Target, a bacterial methylated-DNA--[protein]-cysteine S-methyltransferase: MQKPYSERPITSFQKRVAEAVKKIPRGETRTYQDVAEMIGQPFACRAVGNALNKNRNPNVPCHRVIRSDGSLGGYGMGGAEQKRRRLKEEGVDI

Starting antibody Fv, with VH and VL each numbered sequentially: VH: QVQLQETGGGLVQPGGSMKISCVTSGFTFSKSRMSWVRQSPGKGLEWVAEIYGYLSFGTTYYAPSVKGRFTVSRDDSQNMVYLQMNNLRAEDTGIYYCAQINRGHPGMEYWGQGTTVTVSS VL: DIVLTQTPLTLPVSPGQRATISCRASQSLYYDDLELLNWYQQKPGQPPKLLVHAASNLDSGVPARFSGSGSGTDFTLTIHPVEPEDFATYYCQQQFSYPYTFGGGTKLEIK

Folding the sequences together gives this model.
Amino acid sequence: MQKPYSERPITSFQKRVAEAVKKIPRGETRTYQDVAEMIGQPFACRAVGNALNKNRNPNVPCHRVIRSDGSLGGYGMGGAEQKRRRLKEEGVDI
Amino acid sequence: QVQLQETGGGLVQPGGSMKISCVTSGFTFSKSRMSWVRQSPGKGLEWVAEIYGYLSFGTTYYAPSVKGRFTVSRDDSQNMVYLQMNNLRAEDTGIYYCAQINRGHPGMEYWGQGTTVTVSS
Amino acid sequence: DIVLTQTPLTLPVSPGQRATISCRASQSLYYDDLELLNWYQQKPGQPPKLLVHAASNLDSGVPARFSGSGSGTDFTLTIHPVEPEDFATYYCQQQFSYPYTFGGGTKLEIK
Repeated sequence: MQKPYSERPITSFQKRVAEAVKKIPRGETRTYQDVAEMIGQPFACRAVGNALNKNRNPNVPCHRVIRSDGSLGGYGMGGAEQKRRRLKEEGVDI
Repeated sequence: QVQLQETGGGLVQPGGSMKISCVTSGFTFSKSRMSWVRQSPGKGLEWVAEIYGYLSFGTTYYAPSVKGRFTVSRDDSQNMVYLQMNNLRAEDTGIYYCAQINRGHPGMEYWGQGTTVTVSS
Repeated sequence: DIVLTQTPLTLPVSPGQRATISCRASQSLYYDDLELLNWYQQKPGQPPKLLVHAASNLDSGVPARFSGSGSGTDFTLTIHPVEPEDFATYYCQQQFSYPYTFGGGTKLEIK
């Protein structure tokens, strides 16, 4: 179990990514490209991934963001295995 | 076979309103990103507005020249994208194209034939 | 807004020769391994047709005599050899930031 380190400053970009990801309903997933589109920077997939990997706020459902090929990608709150477990708890078939 | 067709253009007075439409077929419309681009002899090609698919919650963006006056929308059940144009000005005159943007690479991949909007007193 | 300046405005060439069209951006269009500059062809009475995306990637079905190159602020569309059906107007377009913008066009004319 991992404690969040939410005291680090976050950028305007990181805030926009977090707010977009919060819109993803429980039991659904979106791709990094979907999130990049939500924030008006559709070519910023890597930057979205970097921002989500740095997230330690448990209220931002970063586990719901996956790669376009269906693979999980990174997860800053316990790695890919923890991401898979959280998605399974939400009914996502990974 | 991807097809796009704009309709609804015509003559309108300054300050008036008009709604133009684009019917689509041959691709999964509900996930597609769509743009409106206009063309006039004085200003050439000008990007106007854009709407994303449902996976991005239908997010919209507008050129500064039309923001607050134009509204882009979609009806995924009818495979239609719309442009509501209010408070029209002479500089809004032109041919209006709808275009489909590929998610895999930049560029406006497919274009309709255009519909002409003329704003004239 | 990002301004795209195309040169020349009009380019007279003979079929079989090389045509080179320049597009200069008012700022770099580079983002995360992409050069966010596209090229379109337009013939009278027709919509634009995508030729090149991301500076150098030929769109599907576009003949190999078209090529794009460049980076940062300076981009080039090359047609070699020019065929009769290539006489048209060519536009560059950036997708780096909203609002997306187009160049003013280069009209390729028979010499």

All structures and changes in binding described here are computational predictions, and none has been confirmed by measurement.

## Variant 1: VH 103 and VL 31

Following VH p.Arg103Phe and VL p.Tyr31Phe, the Fv is predicted to bind much more weakly, and the starting design remains the parent. VH Arg103, in CDR-H3, forms salt bridges with Asp34 and Glu37 on a target helix, while packing against target Gln33 and hydrogen-bonding to it through the backbone. VL Tyr31, in CDR-L1, rests on target Phe43 and Ala44. The variant cannot be placed reliably on the target. Lost charge pairing is a plausible cause, although the substitutions are not separated here.

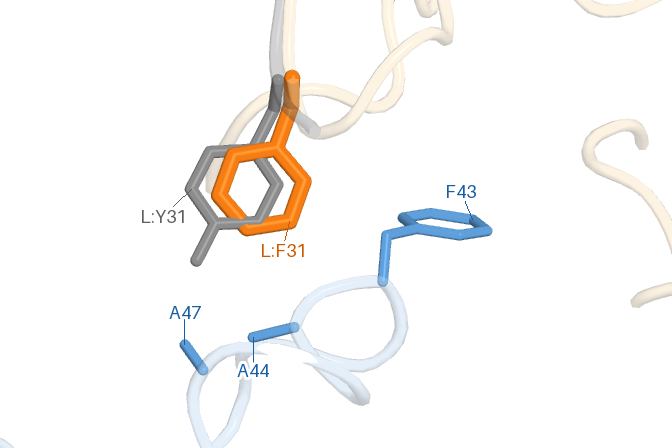
VL p.Tyr31Phe laid onto the parent's pose, with the old side chain gray, the new one orange, and target Phe43, Ala44 and Ala47 blue. Each close-up shows one of several predicted models, with close polar atoms joined by dashes; only those that persist from model to model count as bonds in the text.

## Variant 2: VH 33

Assuming the Fv acquires VH p.Arg33Pro, the complex is expected to be more stable, and this variant becomes the parent. In CDR-H1, arginine lies against target Pro42, whereas proline only grazes target Glu37. Elsewhere, VL Gln95 gains contact with target Phe43. Removing a long, charged side chain may let the Fv settle better against the target's Pro42–Phe43 loop.

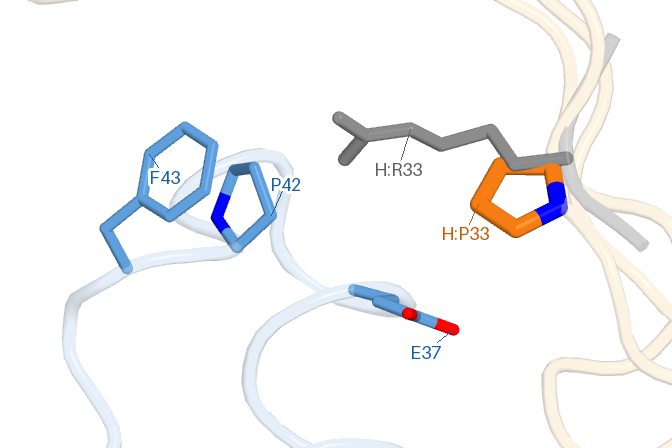
VH p.Arg33Pro with target Glu37, Pro42 and Phe43.

## Variant 3: VH 59 and VH 103

In the event of VH p.Thr59Met and VH p.Arg103Ser, predicted affinity decreases, so the parent is kept. Methionine in CDR-H2 packs against target Met38, which threonine only skims, and VL Asp32 gains contacts with target Ala44, Cys45 and Ala47. VH Ser103 keeps the backbone hydrogen bond to target Gln33 but loses the packing there and both salt bridges. The charge pairs probably outweigh the gains, consistent with variant 1, though neither variant changes the arginine alone.

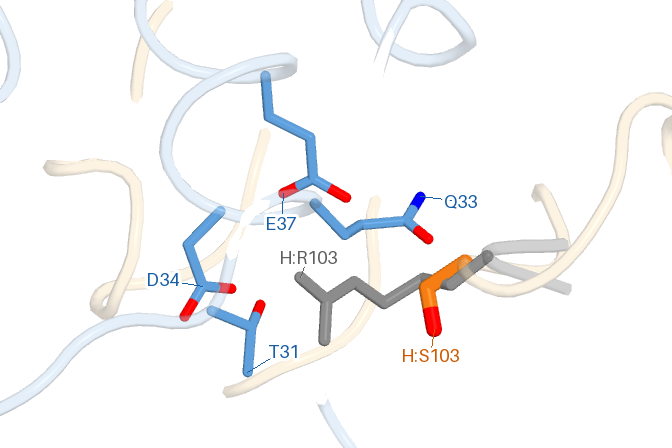
VH p.Arg103Ser with target Thr31, Gln33, Asp34 and Glu37.

## Variant 4: VH 56 and VL 36

Following VH p.Ser56Met and VL p.Leu36Phe, modelled binding is far weaker, and both are discarded. VH Ser56, in CDR-H2, hydrogen-bonds to target Glu37 and the backbone of target Asp34, while VL Leu36 lies against target Phe43. No dependable pose emerges. Methionine lacks the hydroxyl for those bonds, and either larger side chain could crowd the interface.

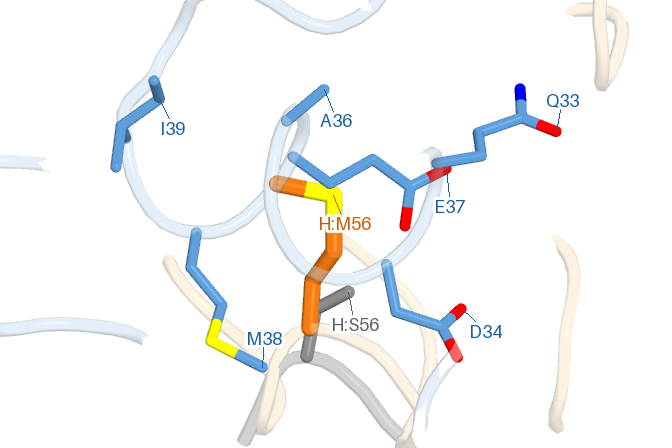
VH p.Ser56Met laid onto the parent's pose, near target Gln33, Asp34, Glu37 and Met38.

## Variant 5: VL 32

Assuming the Fv acquires VL p.Asp32Trp, the complex is predicted to be less stable, and the parent stands. This CDR-L1 aspartate packs against target Arg46, with which it also forms a salt bridge in the starting design. Tryptophan contacts both target Arg46 and Ala47. The broader contact apparently does not compensate for removing a negative charge beside the arginine.

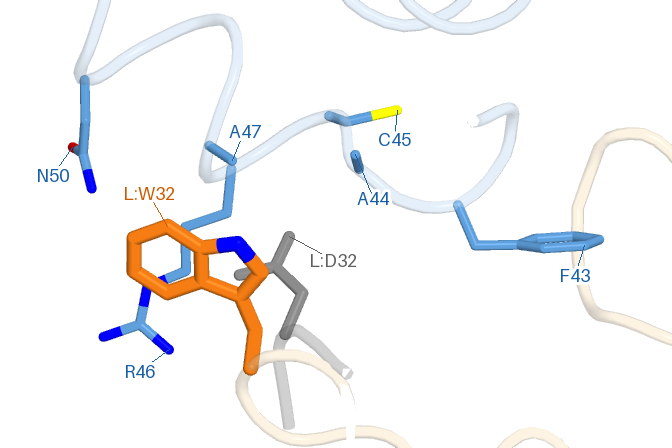
VL p.Asp32Trp with target residues including Arg46 and Ala47.

## Variant 6: VL 32 and VL 100

In the event of VL p.Asp32Trp and VL p.Tyr100Ile, computed affinity falls sharply, and neither is retained. Tryptophan now contacts target Ala47 instead of Arg46. In CDR-L3, VL Tyr100 lightly touches target Pro42 and Phe43, whereas isoleucine makes no lasting contact. The drop exceeds that for tryptophan alone, suggesting that the tyrosine matters more than its faint contacts imply, perhaps by supporting neighboring loops.

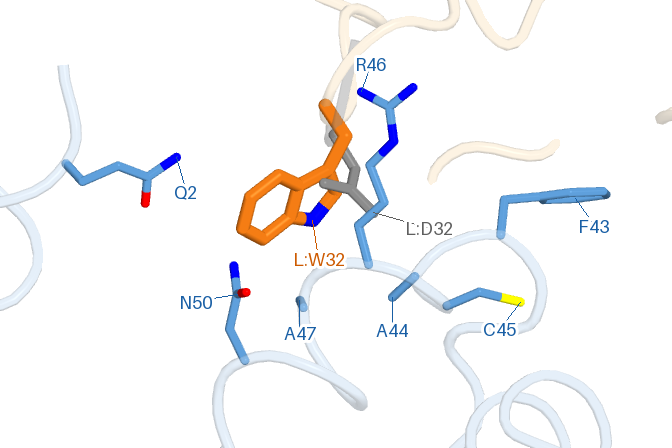
VL p.Asp32Trp with target residues including Phe43, Arg46 and Ala47.

## Variant 7: VL 31 and VL 34

Following VL p.Tyr31Phe and VL p.Leu34Ile, the Fv is predicted to bind about as strongly as before, and the parent is unchanged. VL Phe31 keeps tyrosine's contact with target Ala44 and adds Ala47. Leucine and isoleucine at VL 34 both just brush target Phe43. These conservative CDR-L1 changes preserve nonpolar character. The tyrosine hydroxyl appears dispensable, which points toward VH p.Arg103Phe as the main liability in variant 1.

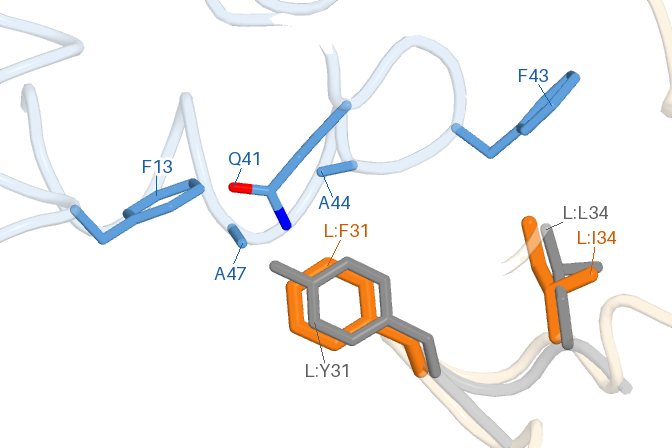
VL p.Tyr31Phe and VL p.Leu34Ile with target residues including Phe43, Ala44 and Ala47.

## Variant 8: VH 55

Assuming the Fv acquires VH p.Leu55Ser, the modelled complex is about as stable as before, and the substitution is not adopted. Serine loses leucine's packing against target Arg30 but preserves the backbone hydrogen bond to it. The leucine side chain therefore seems to add little at this CDR-H2 position.

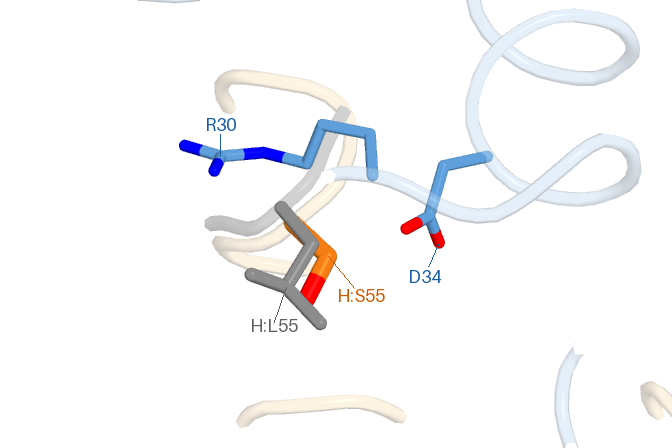
VH p.Leu55Ser with target Arg30 and Asp34.

## Variant 9: VH 56

In the event of VH p.Ser56Gly, predicted affinity decreases steeply, so serine stays. Glycine removes the hydroxyl that sits by target Asp34 and Glu37, and the binding orientation becomes uncertain. Since glycine adds no bulk, crowding cannot explain this result. Lost hydrogen bonding would account for both this variant and variant 4, although glycine may also loosen CDR-H2.

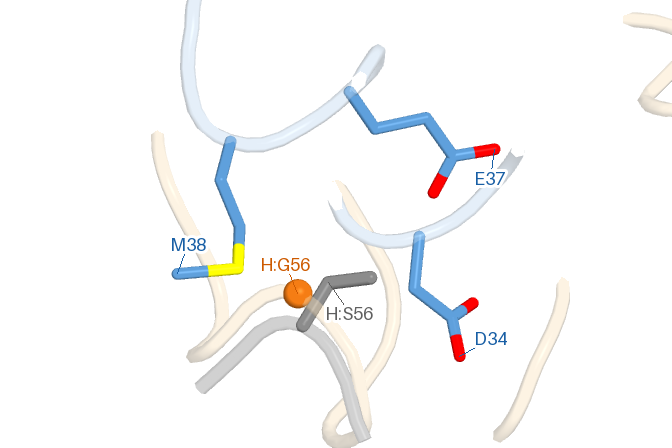
VH p.Ser56Gly with target Asp34, Glu37 and Met38.

## Variant 10: VH 106

Following VH p.Pro106Tyr, the Fv is expected to bind more strongly, and this variant becomes the parent. Proline in CDR-H3 contacts only target Phe43. Tyrosine packs against target Glu37, Pro42 and Phe43 and hydrogen-bonds to target Gln33 and Glu37, while VL Tyr31 regains contact with target Phe43. Tyrosine seems well suited to this junction, offering a ring to the nonpolar loop and a hydroxyl to the polar helix.

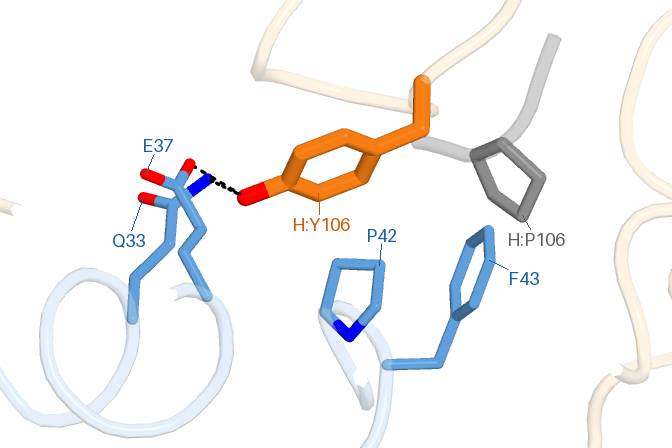
VH p.Pro106Tyr with target Gln33, Glu37, Pro42 and Phe43.

## Variant 11: VH 106 and VL 32

Assuming the Fv acquires VH p.Tyr106Phe and VL p.Asp32Arg, the computed complex is less stable, and the parent is kept. Phenylalanine preserves the ring's packing but loses the hydrogen bonds to target Gln33 and Glu37. VH Arg103 also loses its contacts with target Gln33. At VL 32, a salt bridge with target Arg46 gives way to two positive charges in contact. Either the missing hydroxyl or the repulsion could be responsible.

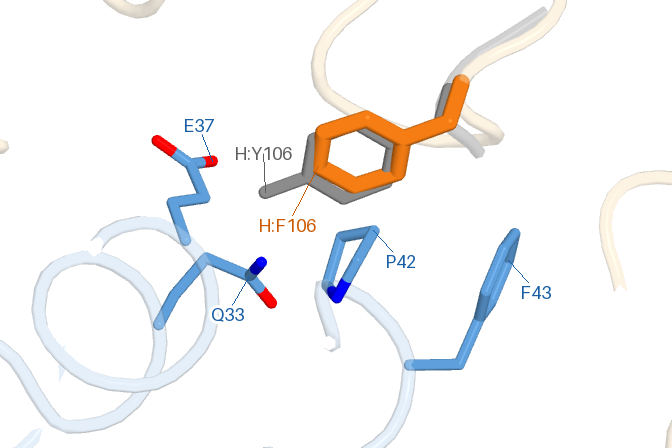
VH p.Tyr106Phe with target Gln33, Glu37, Pro42 and Phe43.

## Variant 12: VH 52

In the event of VH p.Tyr52His, affinity is predicted to drop substantially, and tyrosine is retained. This CDR-H2 residue packs against target Glu37, and with histidine no convincing pose is found. The smaller, more polar ring may fill the space poorly, but one lost contact does not fully explain so large an effect.

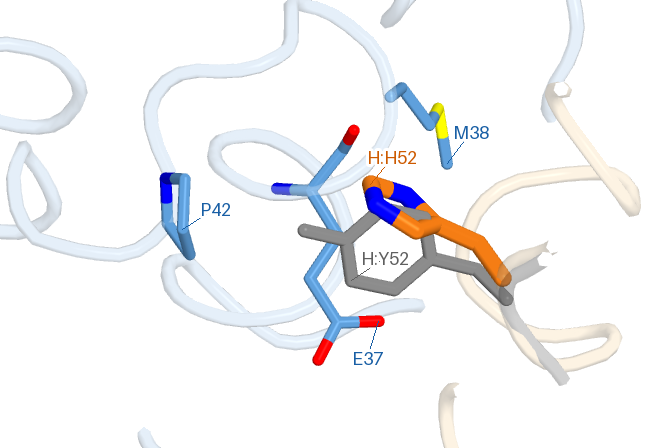
VH p.Tyr52His laid onto the parent's pose, with target Glu37, Met38 and Pro42.

## Variant 13: VH 57

Following VH p.Phe57Lys, predicted binding is much weaker, and the parent stands. The CDR-H2 phenylalanine lies against target Lys23, Pro25, Arg30 and Met38, whereas the lysine variant has no well-defined placement. This patch combines nonpolar surface with two basic residues, so lysine probably both sacrifices ring packing and introduces repulsion.

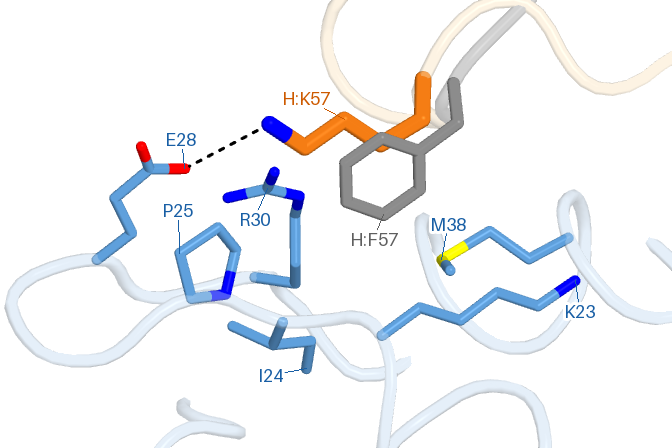
VH p.Phe57Lys with target residues including Lys23, Pro25, Arg30 and Met38.

## Variant 14: VH 105 and VL 95

Assuming the Fv acquires VH p.His105Asn and VL p.Gln95Pro, the complex is expected to be more stable, and both pass into the new parent. Asparagine in CDR-H3 only grazes target Phe43, as histidine does, and proline in CDR-L3 packs against that ring, as glutamine does. VL Asp32 gains packing on target Arg46, while VH Tyr61 loses a hydrogen bond to the target Glu37 backbone. These small shifts do not explain the gain, and neither substitution can be credited alone.

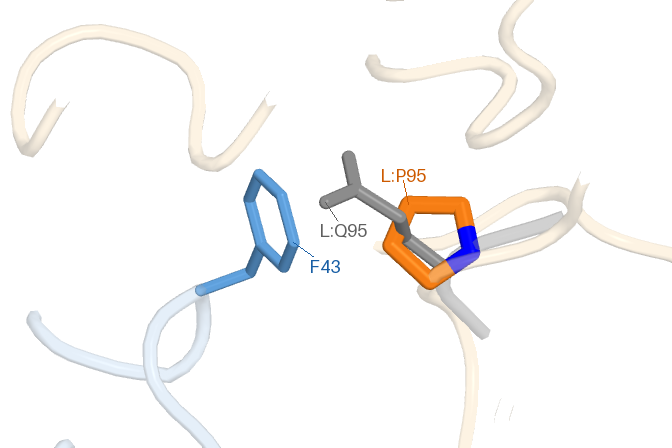
VL p.Gln95Pro with target Phe43.

## Variant 15: VH 106

In the event of VH p.Tyr106Ile, modelled affinity decreases, so tyrosine stays. Of tyrosine's four target partners, Gln33, Glu37, Pro42 and Phe43, isoleucine reaches only Pro42, and both hydrogen bonds disappear. VH Thr59, VH Arg103 and VL Leu34 also lose packing on target Met38, Gln33 and Phe43, respectively. Together with variants 10 and 11, this suggests that hydrophobicity alone cannot replace tyrosine's reach and hydroxyl.

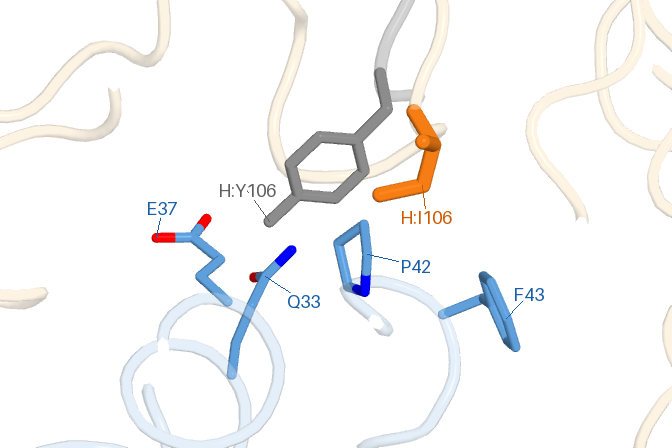
VH p.Tyr106Ile with target Gln33, Glu37, Pro42 and Phe43.

## Variant 16: VH 52

Following VH p.Tyr52Asp, the Fv is predicted to bind far more weakly, and the substitution is discarded. Aspartate replaces the ring lying against target Glu37 with a short, like-charged group, and the pose cannot be assigned with confidence. Repulsion may contribute, but histidine is also poorly tolerated, so loss of the large aromatic side chain is the likelier shared cause.

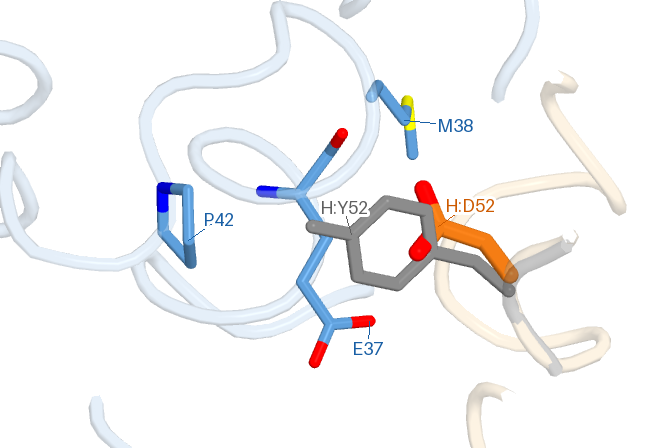
VH p.Tyr52Asp laid onto the parent's pose, with target Glu37, Met38 and Pro42.

## Variant 17: VH 55 and VL 98

Assuming the Fv acquires VH p.Leu55Ile and VL p.Tyr98Phe, the predicted complex is less stable, and the parent is kept. Isoleucine retains leucine's backbone hydrogen bond and packing with target Arg30 and adds contact with target Asp34. In CDR-L3, phenylalanine rests on target Gly40 just as tyrosine does. The contacts do not account for the decline, which could stem from either substitution.

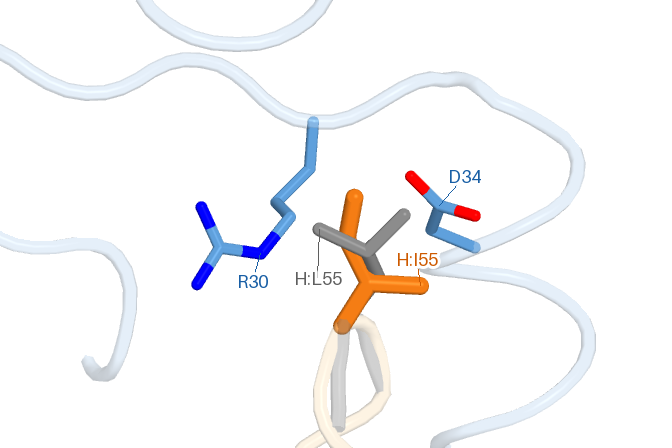
VH p.Leu55Ile with target Arg30 and Asp34.

## Final design

The best design is variant 14, which carries VH p.Arg33Pro, VH p.His105Asn, VH p.Pro106Tyr and VL p.Gln95Pro. It has a confidently modelled interface and is predicted to bind far more strongly than the starting Fv.

Final sequence: VH: QVQLQETGGGLVQPGGSMKISCVTSGFTFSKSPMSWVRQSPGKGLEWVAEIYGYLSFGTTYYAPSVKGRFTVSRDDSQNMVYLQMNNLRAEDTGIYYCAQINRGNYGMEYWGQGTTVTVSS VL: DIVLTQTPLTLPVSPGQRATISCRASQSLYYDDLELLNWYQQKPGQPPKLLVHAASNLDSGVPARFSGSGSGTDFTLTIHPVEPEDFATYYCQQPFSYPYTFGGGTKLEIK

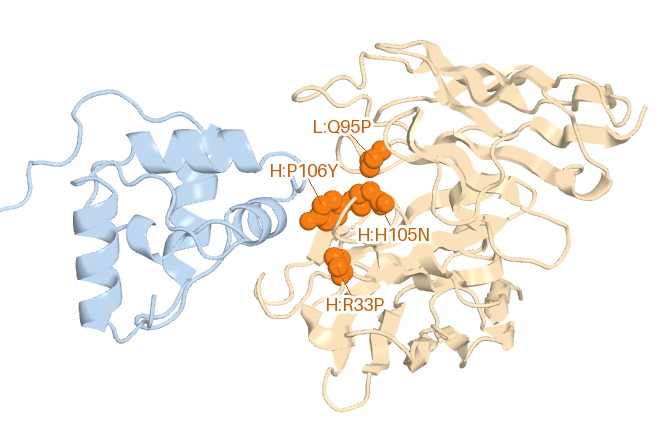
The final complex, with the target pale blue, the Fv pale orange and side chains that differ from the start shown as orange spheres.

## What the predictions favor

At the target helix bearing Gln33, Asp34 and Glu37, the predictions favor a positive charge at VH 103, a small hydroxyl side chain at VH 56 and tyrosine at VH 52. Tyrosine at VH 106 links this helix to target Pro42 and Phe43. Proline is preferred to arginine at VH 33, despite making little contact.

The target patch around Lys23, Arg30 and Met38 suits phenylalanine at VH 57. Target Phe43 is met by the nonpolar surfaces of VL Tyr31, Leu34, Leu36 and Pro95, the last favored only as tested, together with VH Asn105. Target Arg46 pairs with acidic residues at VL 32 and 33, and target Gly40 lies against VH Tyr61 and VL Tyr98. Serine at VH 55 is tolerated, as is the combination of VL Phe31 and Ile34.

The predictions argue against placing positive charges beside the target's basic residues, removing the hydroxyls at VH 56 and 106, or replacing the tyrosines at VH 52 and VL 100 with smaller side chains. They also disfavor trading a complementary charge for extra nonpolar contact.